User: The target is a PAAR domain-containing protein: MPAPIRLGDPTTGGGRVISARLGNFATIDGKPVVVRGDRANCQRHHGIFAFLEADDSSTFDDLGIVLQGHRLACGCHALSTLGASFDVTPTAPHAGGVAVAACGRPAV

The starting binder is an antibody Fv: VH: EVQLVQSGAEVKKPGSSVKVSCKASGYTFTDYFMHWVRQAPGQGLEWIGYIYPEDDIPKYAQKFQGRVTLTSDKSTSTAYMELSSLRSEDTAVYYCARDEYGMSLLDVWGQGTTVTVSS VL: DIQMTQSPSSLSASVGDRVTITCRASEHIYLMLSWYQQKPGKVPKLLIYNAKRLQEGVPSRFSGSGSGTDFTLTISSLQPEDVATYYCQHDDLESVTFGQGTRLEIK

The predicted pose of the binder on its target:
Amino acid sequence: MPAPIRLGDPTTGGGRVISARLGNFATIDGKPVVVRGDRANCQRHHGIFAFLEADDSSTFDDLGIVLQGHRLACGCHALSTLGASFDVTPTAPHAGGVAVAACGRPAV
Amino acid sequence: EVQLVQSGAEVKKPGSSVKVSCKASGYTFTDYFMHWVRQAPGQGLEWIGYIYPEDDIPKYAQKFQGRVTLTSDKSTSTAYMELSSLRSEDTAVYYCARDEYGMSLLDVWGQGTTVTVSS
Amino acid sequence: DIQMTQSPSSLSASVGDRVTITCRASEHIYLMLSWYQQKPGKVPKLLIYNAKRLQEGVPSRFSGSGSGTDFTLTISSLQPEDVATYYCQHDDLESVTFGQGTRLEIK
């Protein structure tokens, strides 16, 4: 089961998650969860991009949570810093109709 | 106390430029997006764009692309909006607004700056 | 760009009335909608975010509902201080737009 993404998590594009629209309303280990439409900056693609994919079976306020592997509009994804203790009931992600650019992984 | 304090009113001629400042205090300036929104007399709110001060990355509404420049100065916690090639329909109150949680949730607004464009 | 259409454009109601203002998006925006109040001569104030969450300090008579394309702001019992223009906003950083506004008056 892919781990949830939280505010501040790094991306494969050399950036980090910079928005969390639920704020402190929904947190894991003191960091806000990230939902569909939240943003990360990206060094590789030189901009700020929204998550277009999310797990619509795992929601806060009908907003699907973003899991590791879910893509930003630039094609990159965030890398979860969360440990394995989170319990999420998986289902098929809700894929948007927006074209997603390919992205490479950042060096670890 | 979180505050956004804008520069004073401006009277400009058509074809000139205006630069409005927005000084932030009471929070970490680089952690929040700063938006610019205007309101023409008797009209609704119109989004101009935002800047993310940490990376100095702006985004502009299509209508303003090519005429607006958004910048920030981290050392003074100040955002700037410059609008060029002014026309009479640019007469408006211009607001800066802080974006709570980076999703255009504009939680704190400046007092507004009246820009009047007349010949 | 996503268009946000409010109705009605203006509205008159009595103190104590239940008031409903609607906002329609031109495409599906999930819960990415905020409501703002602007009292005469004042700056706008955030009321509701994520379609239904009350901003801190906002009276509980205000509520929001809806998802997708159709959204509603409700004032359960109108008060004299609620005279204002109300704006919905699509709150996605890729597309930020305000509705045209709904002017609310006491009759």

Where do they meet?

Expert: All structures and binding outcomes here are computed predictions, with no assay behind them. Numbering is sequential along each chain; antibody residues carry VH or VL, and unlabelled ones are the target's.

The site combines arginines R16, R21 and R39 with hydrophobic I18, F25 and I48, and acidic D61. Each mutant is compared with the template, the best design so far.

User: VL D91 forms a salt bridge with R21, and VL D92 with R39. Good or bad for binding: VL D91I with VL D92Y?

Expert: Very bad, by prediction. No reliable pose emerges, plausibly because both arginines lose their acidic partners.

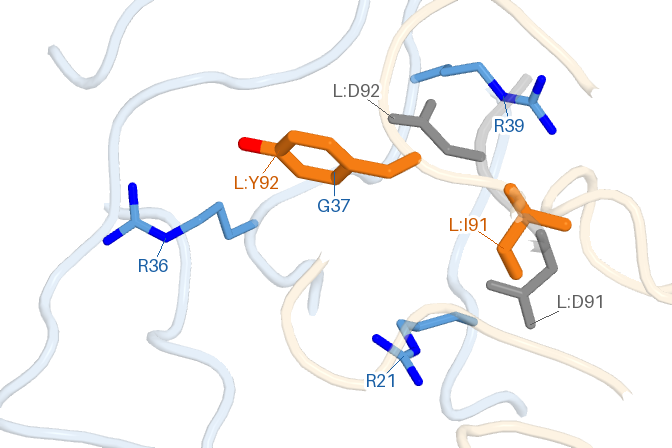
VL D91I and VL D92Y, old side chains gray and new orange, with target R21 and R39 in blue. Dashes in these pictures mark polar contacts in a single prediction; the text counts only contacts that most of the models share.

User: VH M103 lies against S19, R21, G37, D38 and R39. What does VH M103A do to the strength of the complex?

Expert: It is predicted to strengthen it, and becomes the template. Alanine touches only R21, but R39 gains a backbone hydrogen bond from VH G102 and a salt bridge with VL D91. Less bulk may let these neighbours reach it.

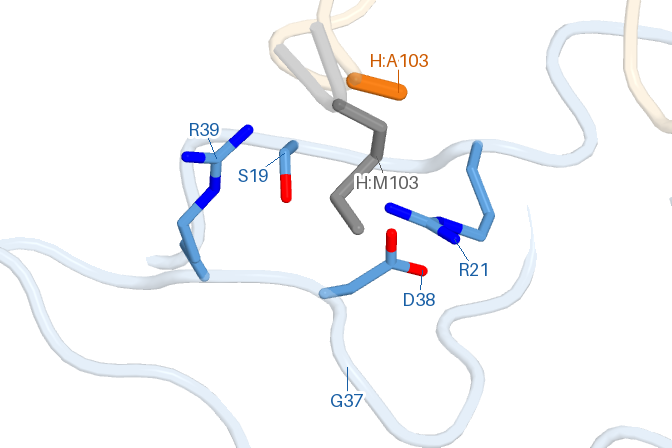
VH M103A beside S19, R21 and R39.

User: VH D55 hydrogen-bonds to N41, and VH I57 touches G47 and I48. Is VH D55E with VH I57V an improvement or a regression?

Expert: A predicted regression. Glutamate meets N41 without the hydrogen bond, valine reaches only I48, and VH Y52 loses I48. The original lengths probably fit better.

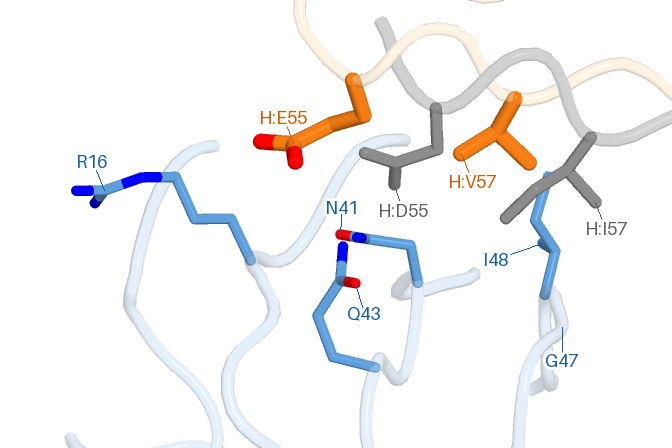
VH D55E and VH I57V with N41, G47 and I48.

User: The VH G102 backbone bonds to S19 and R39, and VL N50 to the R21 backbone. Good or bad: VH G102P with VL N50A?

Expert: Very bad in the model, which finds no convincing placement. Proline restricts the backbone and lacks its amide hydrogen, while alanine lacks asparagine's polar group; either could be responsible.

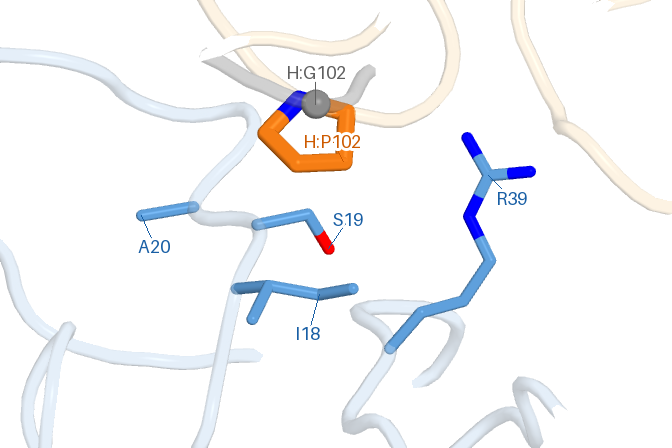
VH G102P overlaid on the template's pose, near S19 and R39.

User: VH Y101 pairs backbones with A20, touches G23 and bonds to N24. What does VH Y101D, with neighbouring VH G102K, do to the complex?

Expert: It greatly weakens predicted binding, leaving the pose uncertain. Losing the ring and crowding the glycine's position may both hurt.

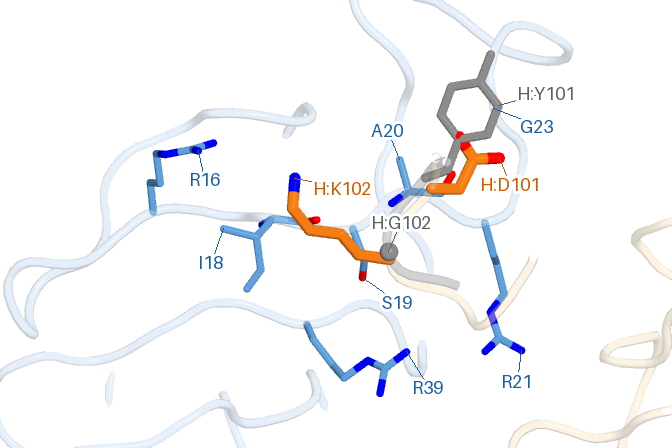
VH Y101D and VH G102K overlaid on the template's pose, near S19, A20 and R39.

User: VH Y50 grazes R39 and I48, and VH E54 pairs with R16. Is VH Y50N with VH E54P an improvement or a regression?

Expert: A regression, as modelled. Neither replacement keeps a stable contact, and the missing R16 salt bridge is a likely cost.

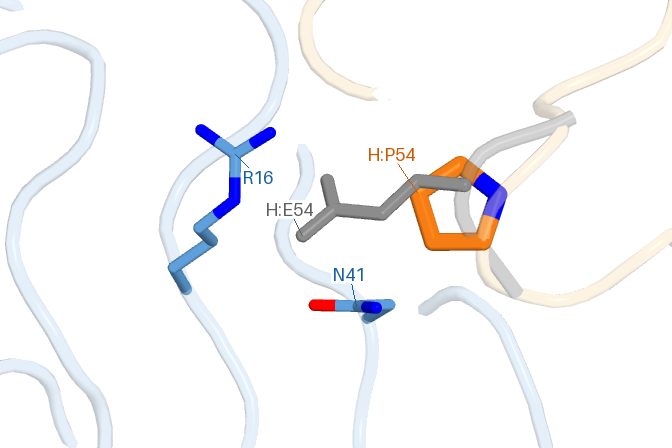
VH E54P near R16 and N41.

User: VL L93 rests on the target's G37 and A50. Good or bad: VL L93W?

Expert: Neither, by prediction, so the template stays. Tryptophan keeps only A50. VL D92 gains a backbone bond to R39 while VH Y101 loses its N24 bond, perhaps an even trade.

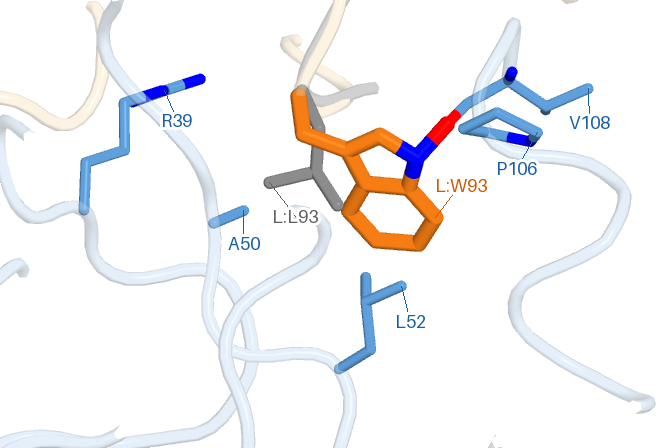
VL L93W near R39 and A50, with the template overlaid on the new pose.

User: VH Y101 contacts A20, G23 and N24, and VL M32 touches R21 and L63. What do VH Y101F and VL M32F do to the complex?

Expert: They strengthen it in the model, and both are kept. VH F101 retains the A20 bond and lies against G23, N24 and P32; VL F32 covers R21 and L63. Elsewhere, packing on N41 grows while R16 loses bonds. Flat nonpolar rings may suit both spots, though their contributions cannot be separated.

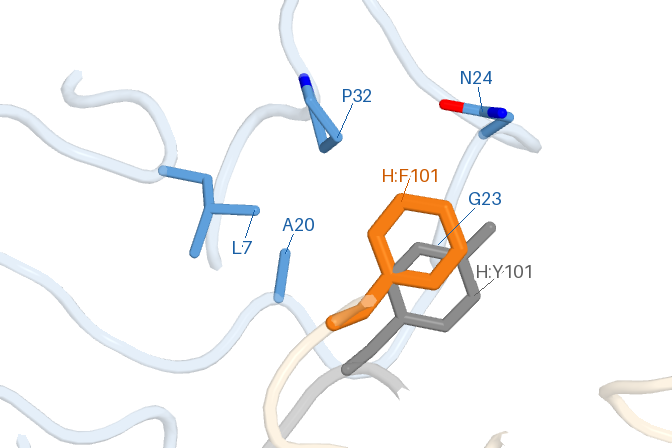
VH Y101F with A20, G23, N24 and P32.

User: VL N50 bonds to the R21 backbone, and VL R53 leans on F25. Is VL N50Y with VL R53W an improvement or a regression?

Expert: A large predicted regression. Tyrosine bonds to the backbone of R21, L22 and G23, and tryptophan keeps F25, but the antibody shifts. VH F33 loses I48, and VL D91 its R21 salt bridge. The added bulk may disturb the wider fit.

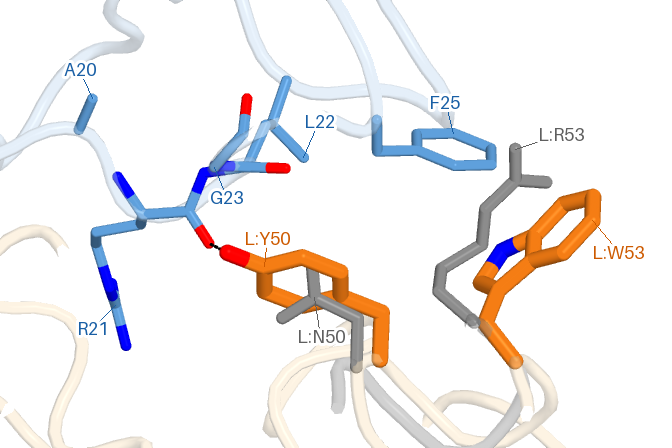
VL N50Y and VL R53W beside R21, L22, G23 and F25.

User: VH A103 touches R21, and VL L93 contacts R21 and R39. Good or bad: VH A103L with VL L93V?

Expert: Very bad, by prediction, with no dependable pose. That fits a preference for little bulk at VH 103, although the valine may share the blame.

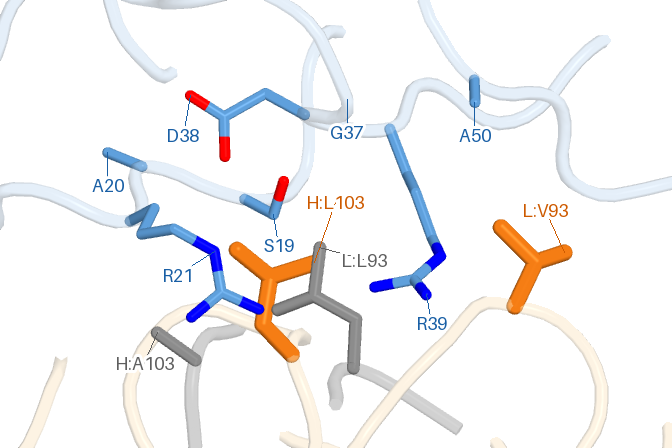
VH A103L and VL L93V near R21 and R39.

User: VL Y30 has no lasting contact, and VL L93 still meets R21 and R39. What do VL Y30R and VL L93W do to the complex?

Expert: They are predicted to strengthen it, and join the template. Arginine reaches L63, tryptophan spreads over R21, G37, D38 and R39, and VH D31 and VH E54 form salt bridges with R16. Tryptophan alone was neutral earlier, so the gain may depend on the arginine or the changed template.

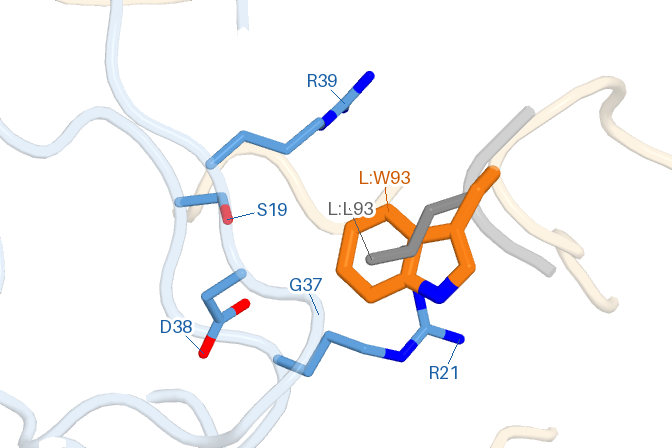
VL L93W against R21, G37, D38 and R39.

User: VH Y27 makes no consistent contact, and VL R53 touches F25. Is VH Y27F with VL R53K an improvement or a regression?

Expert: Neither; predicted binding is on par, and the template stays. Phenylalanine remains unengaged and lysine only brushes N24. New hydrogen bonds elsewhere, to N41 and N24, may offset VL D91 losing its R21 salt bridge.

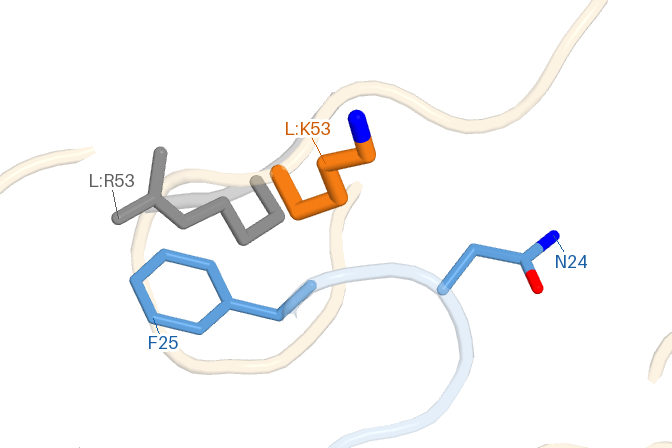
VL R53K near N24 and F25.

User: VL F32 covers R21 and L63. Good or bad: VL F32Y?

Expert: Bad, as modelled. Tyrosine keeps both contacts and bonds to the R36 backbone, but the pose moves and VL W93 loses R21. Accommodating the hydroxyl apparently costs more than its bond returns.

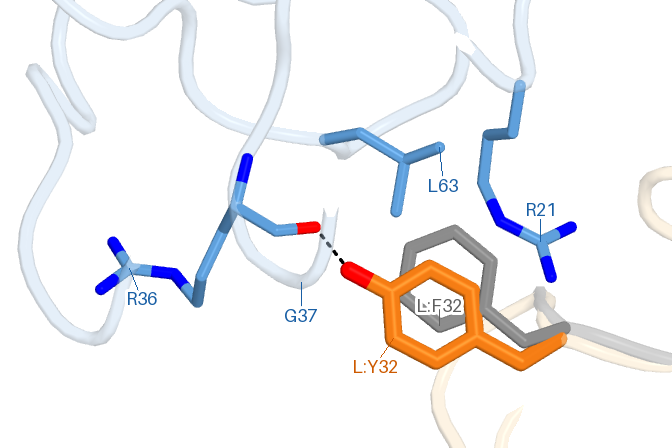
VL F32Y near R21, R36 and L63, with the template overlaid on the new pose.

User: VH F101 contacts A20, G23, N24 and P32, and VL W93 spans R21 and G37 to R39. What do VH F101Y and VL W93V do to the complex?

Expert: They weaken it, by prediction. Tyrosine keeps the same contacts, whereas valine holds only R39, which suggests that lost tryptophan packing is the cost.

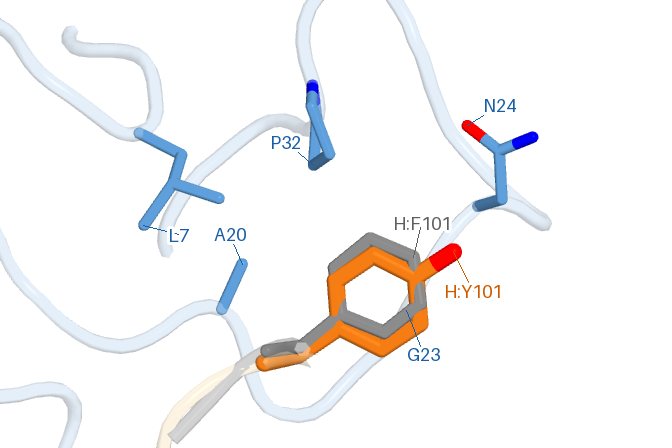
VH F101Y with A20, G23, N24 and P32.

User: VH Y52 sits against I18, N41 and I48, and VL L31 against D61. Is VH Y52F with VL L31F an improvement or a regression?

Expert: A predicted improvement, and the new template. VH F52 keeps those contacts, VL F31 reaches R21, L22, D61 and L63, and VH T30 gains a backbone bond to R16. The broader VL packing may help, but neither mutation appears alone.

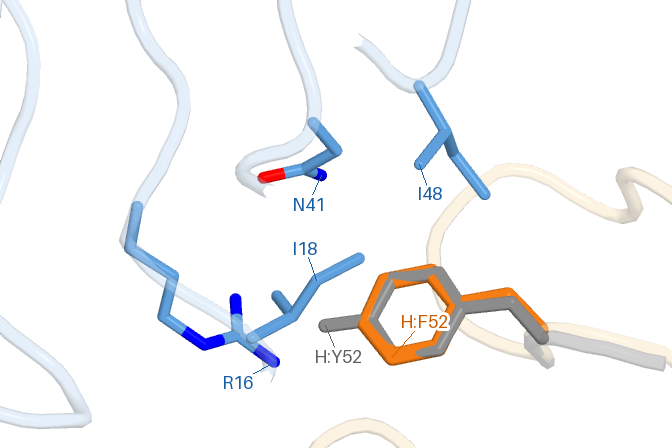
VH Y52F with I18, N41 and I48.

User: VH F33 touches I18 and I48, and VH F101 lies over G23, N24 and P32. Good or bad: VH F33I with VH F101L?

Expert: Very bad for predicted binding. Isoleucine keeps only I18, and leucine only G23 and the A20 backbone bond. Branched side chains seem unable to span what the rings cover.

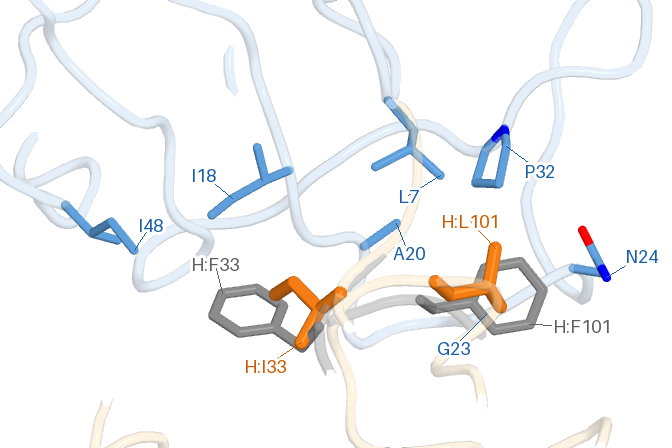
VH F33I and VH F101L with I18, G23, P32 and I48.

User: Which design comes out best?

Expert: The best is this one: VH: EVQLVQSGAEVKKPGSSVKVSCKASGYTFTDYFMHWVRQAPGQGLEWIGYIFPEDDIPKYAQKFQGRVTLTSDKSTSTAYMELSSLRSEDTAVYYCARDEFGASLLDVWGQGTTVTVSS VL: DIQMTQSPSSLSASVGDRVTITCRASEHIRFFLSWYQQKPGKVPKLLIYNAKRLQEGVPSRFSGSGSGTDFTLTISSLQPEDVATYYCQHDDWESVTFGQGTRLEIK

It carries VH Y52F, VH Y101F, VH M103A, VL Y30R, VL L31F, VL M32F and VL L93W. It is predicted to bind far better than the start, with a confidently modelled interface.

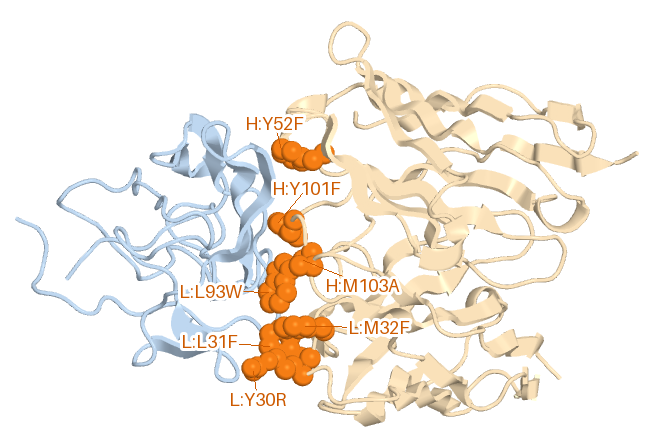
The final complex, target pale blue and binder pale orange, with mutated side chains as orange spheres.

User: What does this target want from a binder?

Expert: The predictions favor aromatic rings around R21, from VL F31, VL F32 and VL W93, alongside acidic VL D91, the backbone bond made by VL N50, and small residues at VH 102 and VH 103. They also favor rings at VH 33 and VH 52 over I18 and I48, and at VH 101 over G23, N24 and P32. Acidic VH D31 and VH E54 meet R16, VH D55 bonds to N41, and VL R30 reaches D61 and L63.

They disfavor a hydroxyl at VL 32. From paired mutations, they also argue against removing the acids at VL 91 and VL 92, putting proline in contacting loops, trading rings for branched side chains, and enlarging VL 50 and VL 53 together. Extra hydrogen bonds do not pay here when the pose shifts with them.